A histidine in one helix of bacterial thiosulfate dehydrogenase [quinone] large subunit marks this binding site. It lies in a pocket of mixed polar and nonpolar side chains, bordered by loops that carry glutamates. The binder is a nanobody (VHH), and both chains are numbered sequentially, with no antibody numbering scheme.

Target: MKFLAPYEGTIFGVMRILIGLLFMQHGLQKVFGLFGGMPPEAPIFVKWVAGLIELVGGAMVAAGFMTRIAAFLCSGLMAAAYFMAHFGEGFFPIENGGELSILYCWIFLLIAAHGAGKFSVDGDGA

Starting nanobody: QVQLVETGGGLVQAGGSLRLSCAASGNLYYILRMGWYRQAPGKQRELVAAIKIGDIIIYADSVQGRFTISRDNAKNAVYLQMNSLTPEDTAVYFCNAALVGPPTSPYRYDYWGQGTQVTVSS

Folding the sequences together gives this model.
């Protein structure tokens, strides 16, 4: 089944944009308090380190600007989120609520390995 | 600010039953676990029962078969039905919740209620 193969580059580019925009929502929530904001007792590093990586890193991935570095940082943040916030609640991700962090981690790692692709500031092939 | 409010504690004779309730209020983005702990005088706080994501339920061995935990997702509440109570069940019972802000947050928040006294007389 190969009828999607000619569209791989377009699909990747659109996926990167959408994943970056989805990730930005979490940064907007942490940094600017949108979508209900963060609990008041949230540690400062959650707001300023995680929030800025999500906001700025997500925007950079969506635009395809310095894509590999931005995606790698976003991937690292999601690995940290999984082990710091979810792993202690159970070994299996279905039990600990961490499936979303795992998915973001690997999607961003794939983007970092692949490069920006189509519809990017870096340019296809970068 | 997340708040947990326990109700339903009190004095009961051995063999009797009590039903504890815990209502969570405030900004409850993503609840990973809710449950009950207890602390008897001179002892460490111990897990009694918990409901995790996916409706996975955990009981302490000492209460298995006698206590039943349940929840109402619409009210963000958990309930502990305690049957066949013995004096050894006498303790302060605390509601506990573990949650994250967004699921992508690298920080888990633990919240505790004020506790409710359960006393089982002979």
């Amino acid at each position: 089944m190969k009828f999607l193969a000619p569209y791989e580059g377009t699909i990747f580019g659109v996926m990167r944009i959408l994943i970056g925009l989805l990730f930005m929502q979490h940064g907007l929530q942490k940094v600017f308090g949108l979508f209900g904001g963060m609990p008041p007792e949230a540690p400062i590093f959650v707001k300023w380190v995680a929030g800025l990586i999500e906001l700025v890193g997500g925007a950079m991935v969506a635009a395809g600007f310095m894509t590999r570095i931005a995606a790698f940082l976003c991937s690292g943040l999601m690995a940290a989120a999984y082990f710091m916030a979810h792993f202690g609640e159970g070994f299996f991700p279905i039990e600990n609520g961490g499936e979303l962090s795992i998915l973001y981690c690997w999607i961003f790692l794939l983007i970092a390995a692949h490069g920006a692709g189509k519809f990017s500031v870096d340019g296809d092939g970068a | 600010q997340v708040q947990l409010v326990e109700t339903g504690g009190g004095l009961v004779q051995a063999g009797g039953s009590l039903r504890l309730s815990c209502a969570a209020s405030g900004n409850l983005y993503y609840i990973l676990r809710m449950g009950w702990y207890r602390q008897a005088p001179g002892k460490q706080r111990e897990l009694v029962a918990a409901i995790k994501i996916g409706d996975i339920i955990i009981y302490a061995d000492s209460v298995q078969g006698r206590f039943t935990i349940s929840r109402d997702n619409a009210k963000n509440a958990v309930y502990l039905q305690m049957n066949s109570l013995t004096p050894e069940d006498t303790a302060v019972y605390f509601c506990n919740a573990a949650l994250v802000g967004p699921p992508t947050s690298p920080y888990r928040y633990d919240y505790w209620g004020q506790g409710t006294q359960v006393t089982v007389s002979s």

All structures and outcomes here are computed, not measured, so real binding may differ. Each step modifies the parent, the best design up to that point.

## Step 1

Arg108Lys in CDR3 leaves the modelled interaction about the same. Lysine, like arginine, lies against target Ala85 and Glu89 and forms a salt bridge with the glutamate, so either long cation seems to serve. The parent keeps arginine.

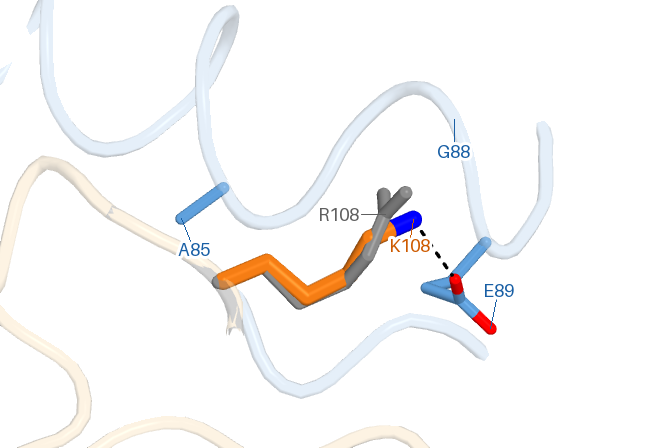
Arg108Lys near target Ala85 and Glu89, with the old side chain gray, the new one orange and target residues blue. Each close-up shows one of several predicted models, with close polar atoms joined by dashes; the text goes by what most predictions agree on, which may be fewer bonds.

## Step 2

With Tyr29Phe, Leu32Tyr, Pro103Leu and Tyr107Ser, the modelled interaction gets much weaker. In the parent, Tyr29 hydrogen-bonds to the backbone of target Gly36 and Gly37, Leu32 touches target Glu89, Pro103 meets target Leu100, and Tyr107 covers target Pro43, Phe45 and Val46. Losing a hydroxyl at 29 or a ring at 107 could matter, but the variant cannot be placed reliably and is dropped.

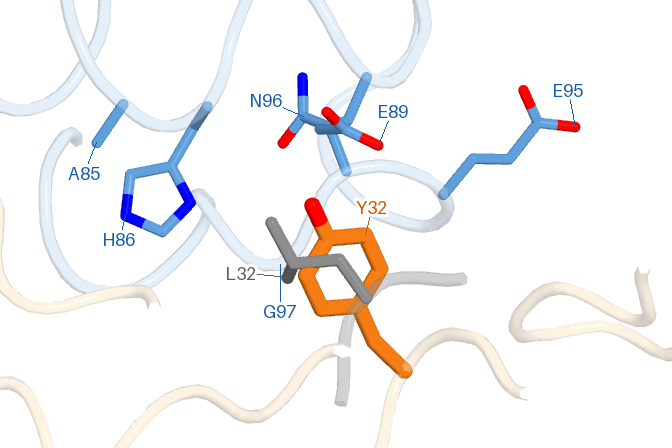
Leu32Tyr near target His86 and Glu89.

## Step 3

Arg33Met, Thr104Ile, Arg108Thr and Tyr111Thr together are expected to hurt. Both arginines form salt bridges with target Glu89, which neutral replacements cannot do. The parent's Thr104 hydrogen-bonds to target His26 and Glu54, and its Tyr111 to target Glu41. Stripping away so many polar partners is a plausible cause, though the new binding geometry is uncertain.

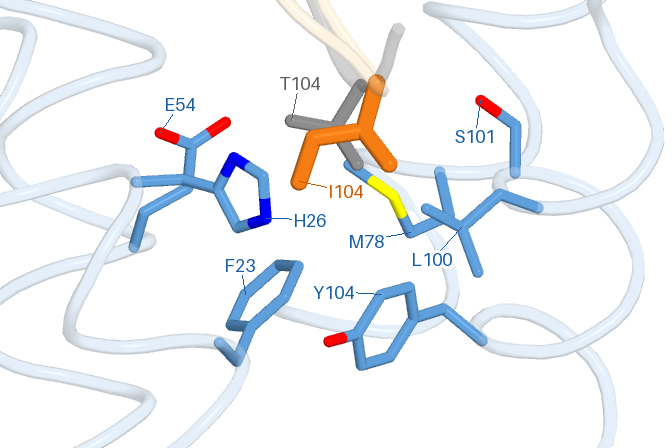
Thr104Ile among target Phe23, His26, Glu54 and Met78.

## Step 4

Combining Ile56Glu, Tyr107Arg, Arg108Glu and Tyr109Glu weakens the modelled interaction sharply. No dependable pose emerges. Judging from the parent, the new glutamates at 56, 108 and 109 would face target Glu95, Glu89 and Glu41 respectively, inviting repulsion. Arg107 would also bring a charge to a nonpolar patch.

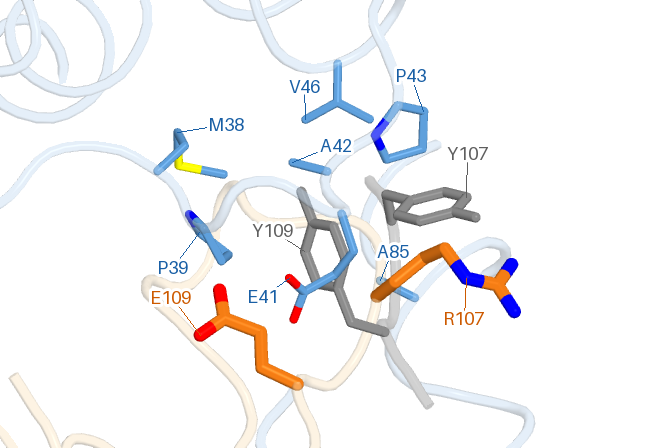
Tyr107Arg and Tyr109Glu near target Pro39, Glu41, Pro43 and Val46.

## Step 5

Thr104Ile alone makes no appreciable difference to predicted binding. Isoleucine gives up the hydrogen bonds to target His26 and Glu54, still fits against His26, Met78, Leu100 and Tyr104, and reaches Phe23. The backbone bond from binder Pro103 to target Ser101 also goes. Extra nonpolar contact may offset these losses, and this substitution alone does not account for step 3. The parent is unchanged.

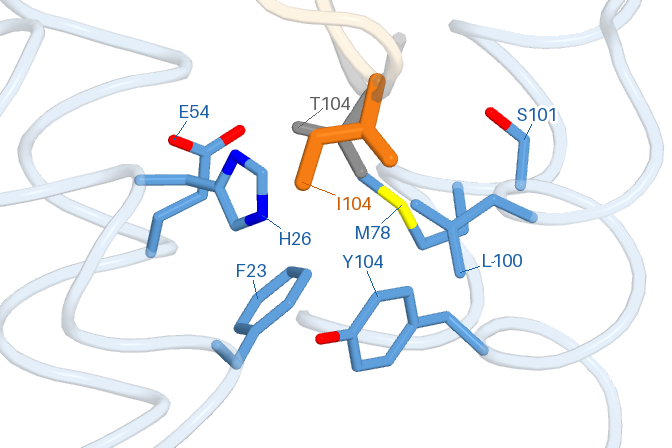
Thr104Ile beside target Phe23, His26, Leu100 and Tyr104.

## Step 6

After Ile56Arg in CDR2, the modelled interaction is essentially level with the parent's. Arginine keeps isoleucine's contact with target Glu95 and adds a salt bridge. That pairing may barely repay the cost of displacing water from both charges. Isoleucine stays.

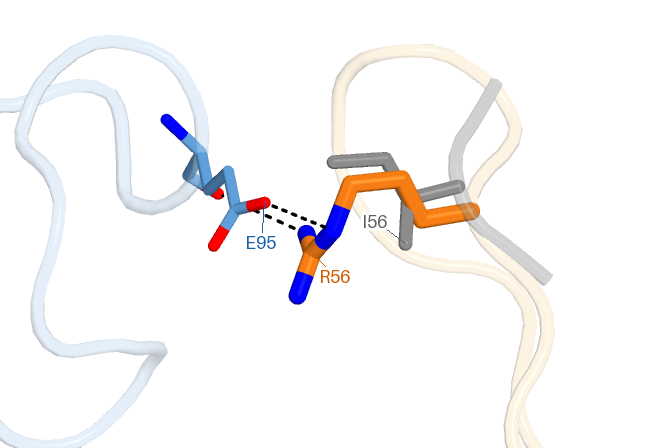
Ile56Arg next to target Glu95.

## Step 7

Tyr30Thr, Leu32Glu, Ile53Val and Ser105Glu make the modelled interaction weaker. The parent's Tyr30 and Ser105 only graze the target, while its Leu32 and Ile53 rest on target Glu89 and Glu95. An acid at 32 could repel Glu89, and valine has less reach, but without a reliable pose these remain guesses.

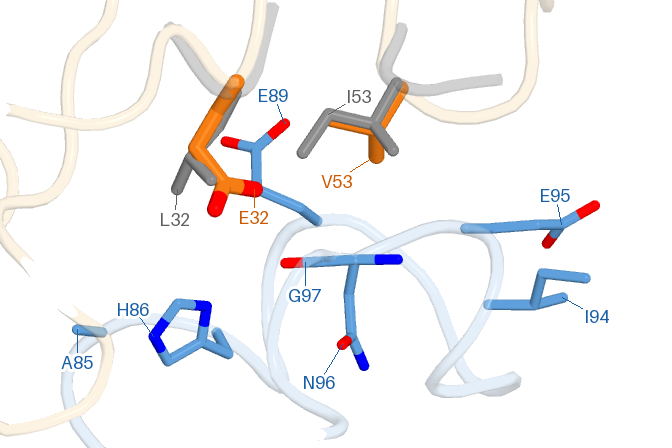
Leu32Glu and Ile53Val near target Glu89 and Glu95.

## Step 8

The set Tyr29Phe, Leu32Lys, Ala98Ser and Pro106Val is expected to hurt considerably. Position 29 again loses its hydroxyl, and valine replaces a rigid proline seated on target Ala50, Ala81 and Met84. Binder positions 32 and 98 lie near target Glu89, so lysine looks reasonable there, yet the variant has no trustworthy placement and the cause is unresolved.

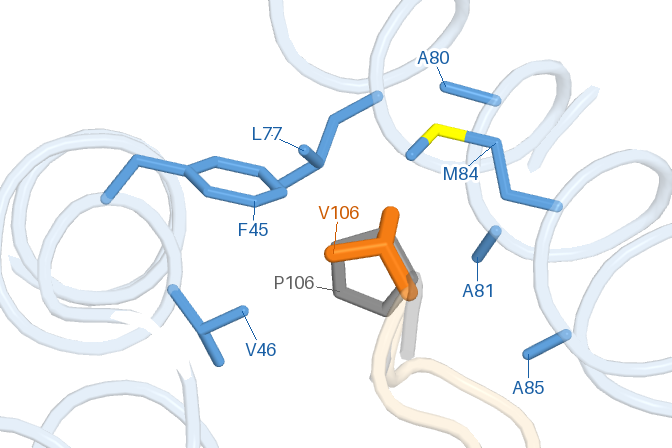
Pro106Val near target Ala81 and Met84.

## Step 9

With Pro102Asp in CDR3, the modelled interaction gets much stronger. Proline simply lies against target His26, Gln29 and Met38. Aspartate lets go of Met38, hydrogen-bonds to His26 and forms a salt bridge with target Lys30. These polar pairings seem to outweigh the like charge of nearby target Glu54, and removing proline may also let the loop settle differently.

Binder Thr104 trades its hydrogen bond with His26 for one with Lys30, and binder Lys52 gains a salt bridge with target Glu95. The binder's Ile53 loosens from Glu95, and its Pro103 loses the bond to target Ser101. This design becomes the parent.

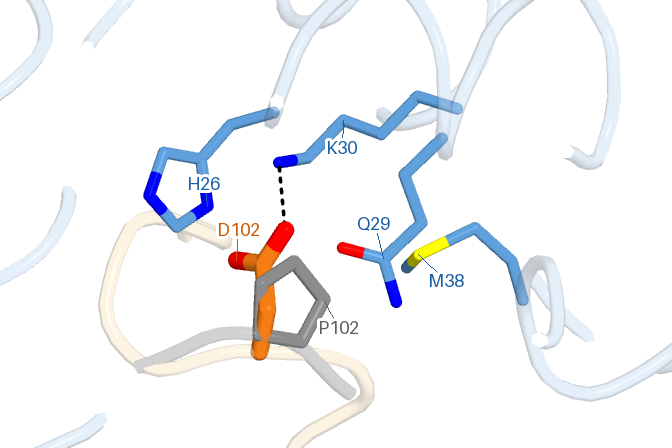
Pro102Asp with target His26, Gln29, Lys30 and Met38.

## Step 10

Ile53Phe, Gly101Leu, Pro103Ser and Thr104Arg are expected to hurt. The larger residues do add contact: Phe53 with target Glu95, Asn96 and Gly97, and Leu101 with target Gln29 and Lys30. Ser103 keeps the backbone bond to target His86 but leaves target Leu100. Arg104 forms a salt bridge with target Glu54, yet sits close to the positive Lys30.

Elsewhere, binder Tyr29 loses target Met38 and binder Lys52 loses its salt bridge. Repulsion and crowding may outweigh the gains.

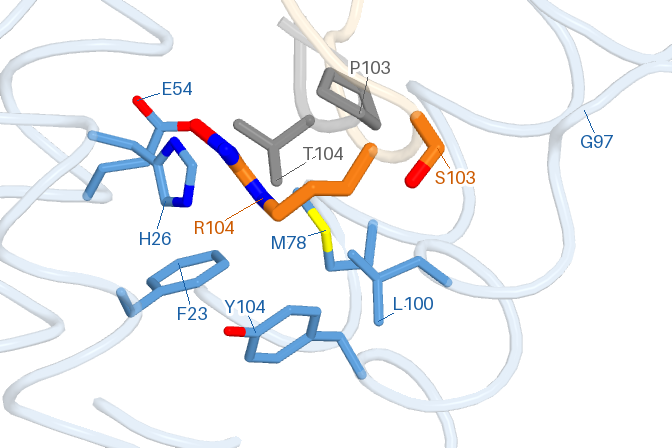
Thr104Arg and Pro103Ser near target His26, Glu54 and Leu100.

## Step 11

Tyr29Ile, Asp102Asn, Tyr109Phe and Tyr111Arg leave the modelled interaction far weaker. Ile29 has no lasting contact where tyrosine held target Met38 and Pro39. Asn102 hydrogen-bonds to target Gln29 and Lys30, but lacks the salt bridge and the bond to His26. Phe109 loses target Ala42. Arg111 gains a salt bridge with target Glu41, apparently too little to compensate.

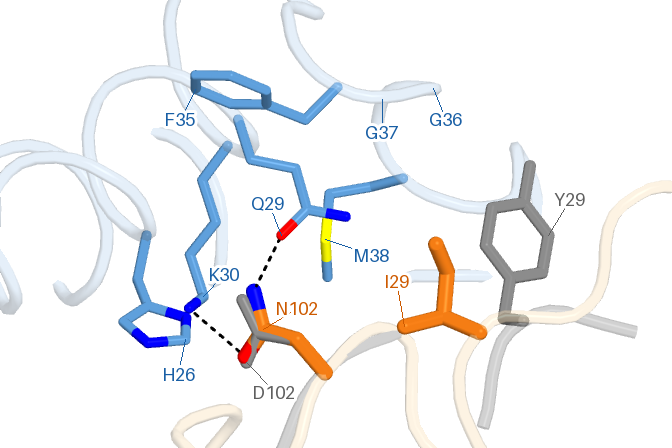
Asp102Asn and Tyr29Ile near target His26, Gln29, Lys30 and Met38.

## Step 12

Tyr30Ser, Lys52Arg, Thr104His and Ser105Trp are expected to hurt badly. Position 30 has little contact to lose, and arginine preserves the charge that binder Lys52 offers target Glu95. Two rings replacing small neighbours at 104 and 105 might overfill the pocket around target His26 and Met78, although the pose is too uncertain to tell.

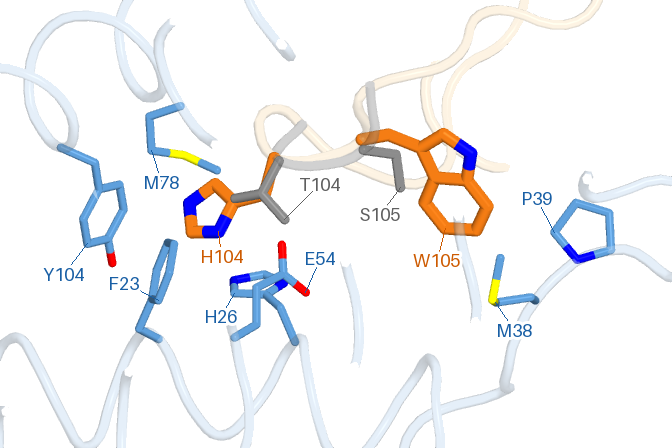
Thr104His and Ser105Trp near target His26, Met38 and Met78.

## Step 13

Tyr111Glu, at the end of CDR3, makes the modelled interaction weaker. Tyrosine lies against target Glu41 and hydrogen-bonds to it, whereas glutamate only brings a like charge close, the probable cause. Binder Gln1, Asn27 and Arg108 gain hydrogen bonds, but binder Tyr29 loses its bond to target Met38, and Tyr109 slips off target Ala42. Tyrosine is retained.

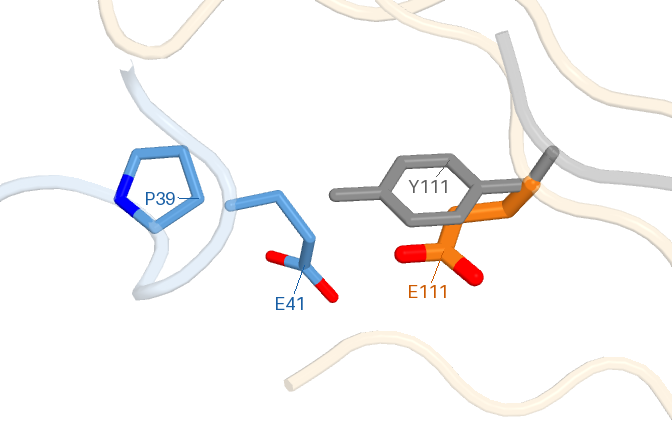
Tyr111Glu beside target Pro39 and Glu41.

## Step 14

Under Tyr29Gly, Arg33Asn, Tyr109His and Tyr111Phe, predicted binding weakens greatly. Gly29 no longer holds the target loop, and Asn33 reduces the salt bridge with target Glu89 to a hydrogen bond. His109 only brushes target Glu41, where tyrosine spanned Pro39, Glu41 and Ala42. Phe111 touches Glu41 without bonding to it. Each substitution gives something up, so the loss may be cumulative.

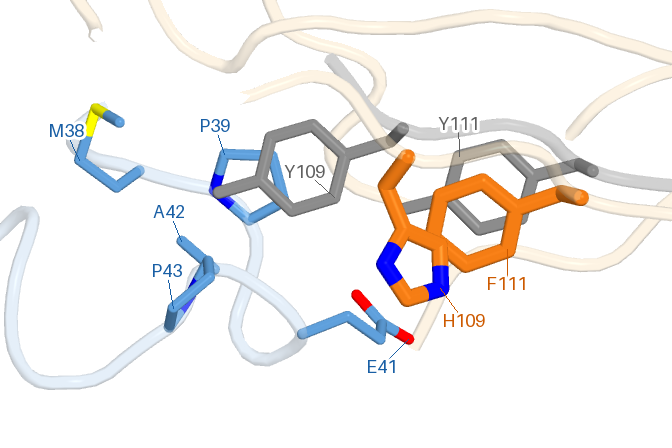
Tyr109His and Tyr111Phe near target Pro39, Glu41 and Ala42.

## Step 15

Tyr30His, Ile53Pro, Asp102Pro and Thr104Ser produce a much weaker modelled interaction. Restoring proline at 102 undoes step 9, and serine lacks the methyl group threonine brings to the pocket by target Met78. Binder positions 30 and 53 hardly touch the target, though proline could distort CDR2. The reversal is a likely contributor, but no reliable pose is available to check.

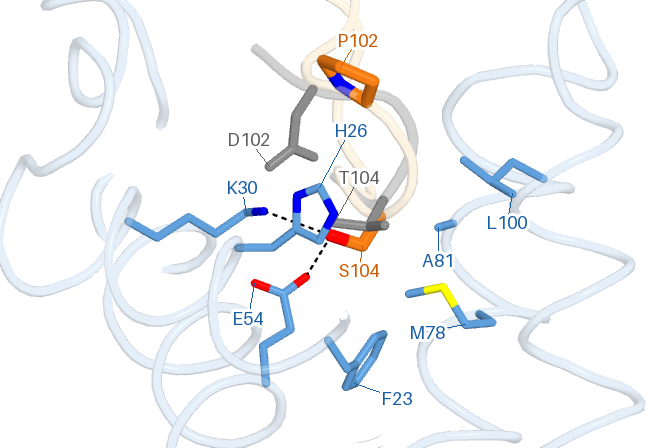
Thr104Ser and Asp102Pro near target His26, Lys30 and Met78.

## Step 16

Ala98Val, Gly101Asp, Asp102Arg and Thr104Ile together are expected to help. Val98, like alanine, only skims target Glu89. Asp101 hydrogen-bonds to target Gln29, which glycine merely grazed. Arg102 gives up aspartate's bonds to target His26 and Lys30, but stays against His26 and Gln29, bonds to the backbone of Phe35 and removes the like charge near Glu54.

Ile104 exchanges hydrogen bonds for added contact with target Phe23 and Leu100. Binder Pro103 regains its bond to target Ser101, while Pro106 loses target Met84. No one substitution can be credited, and Thr104Ile alone was neutral in an earlier parent. All are carried forward.

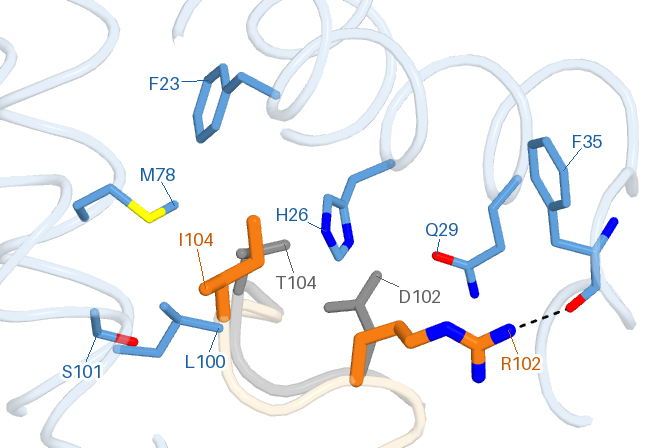
Thr104Ile and Asp102Arg among target Phe23, His26, Gln29 and Phe35.

## The resulting design

The step 16 design is the best overall, with a confidently modelled interface and far stronger predicted binding than the start. Its net changes are Ala98Val, Gly101Asp, Pro102Arg and Thr104Ile.

Final nanobody: QVQLVETGGGLVQAGGSLRLSCAASGNLYYILRMGWYRQAPGKQRELVAAIKIGDIIIYADSVQGRFTISRDNAKNAVYLQMNSLTPEDTAVYFCNAVLVDRPISPYRYDYWGQGTQVTVSS

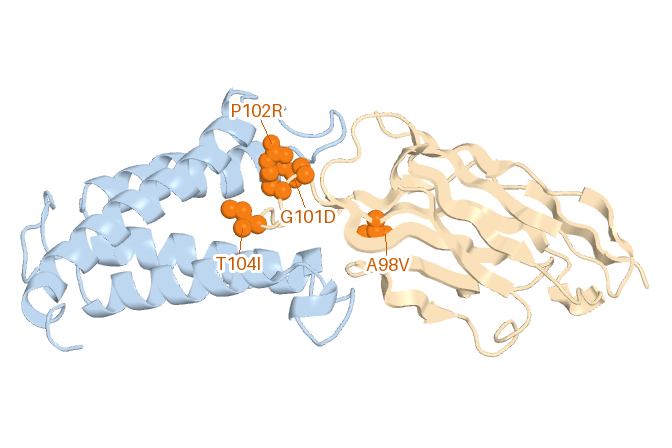
The final complex, with the target pale blue, the binder pale orange and side chains that differ from the start as orange spheres.

## What the predictions favor

CDR3 carries most of the interface. At binder position 102, the predictions favor a side chain that can bond to the polar region around target His26: aspartate, or arginine when accompanied by Asp101 and the other final changes. Position 104 suits threonine or isoleucine, while arginine, histidine and serine appear only in weaker combinations.

The best designs keep Pro103 and Pro106 against the target helices, and tyrosines at binder positions 29, 107, 109 and 111 along the stretch from target Gly37 to Val46. They also surround target Glu89 with the binder's Arg33, Lys52 and Arg108, with lysine tolerated at 108. Most of these residues were changed only in groups, so their individual importance is inferred.

Avoid an acid facing target Glu41, and probably Glu89 or Glu95 as well. An added salt bridge or a bulkier side chain does not by itself ensure stronger predicted binding.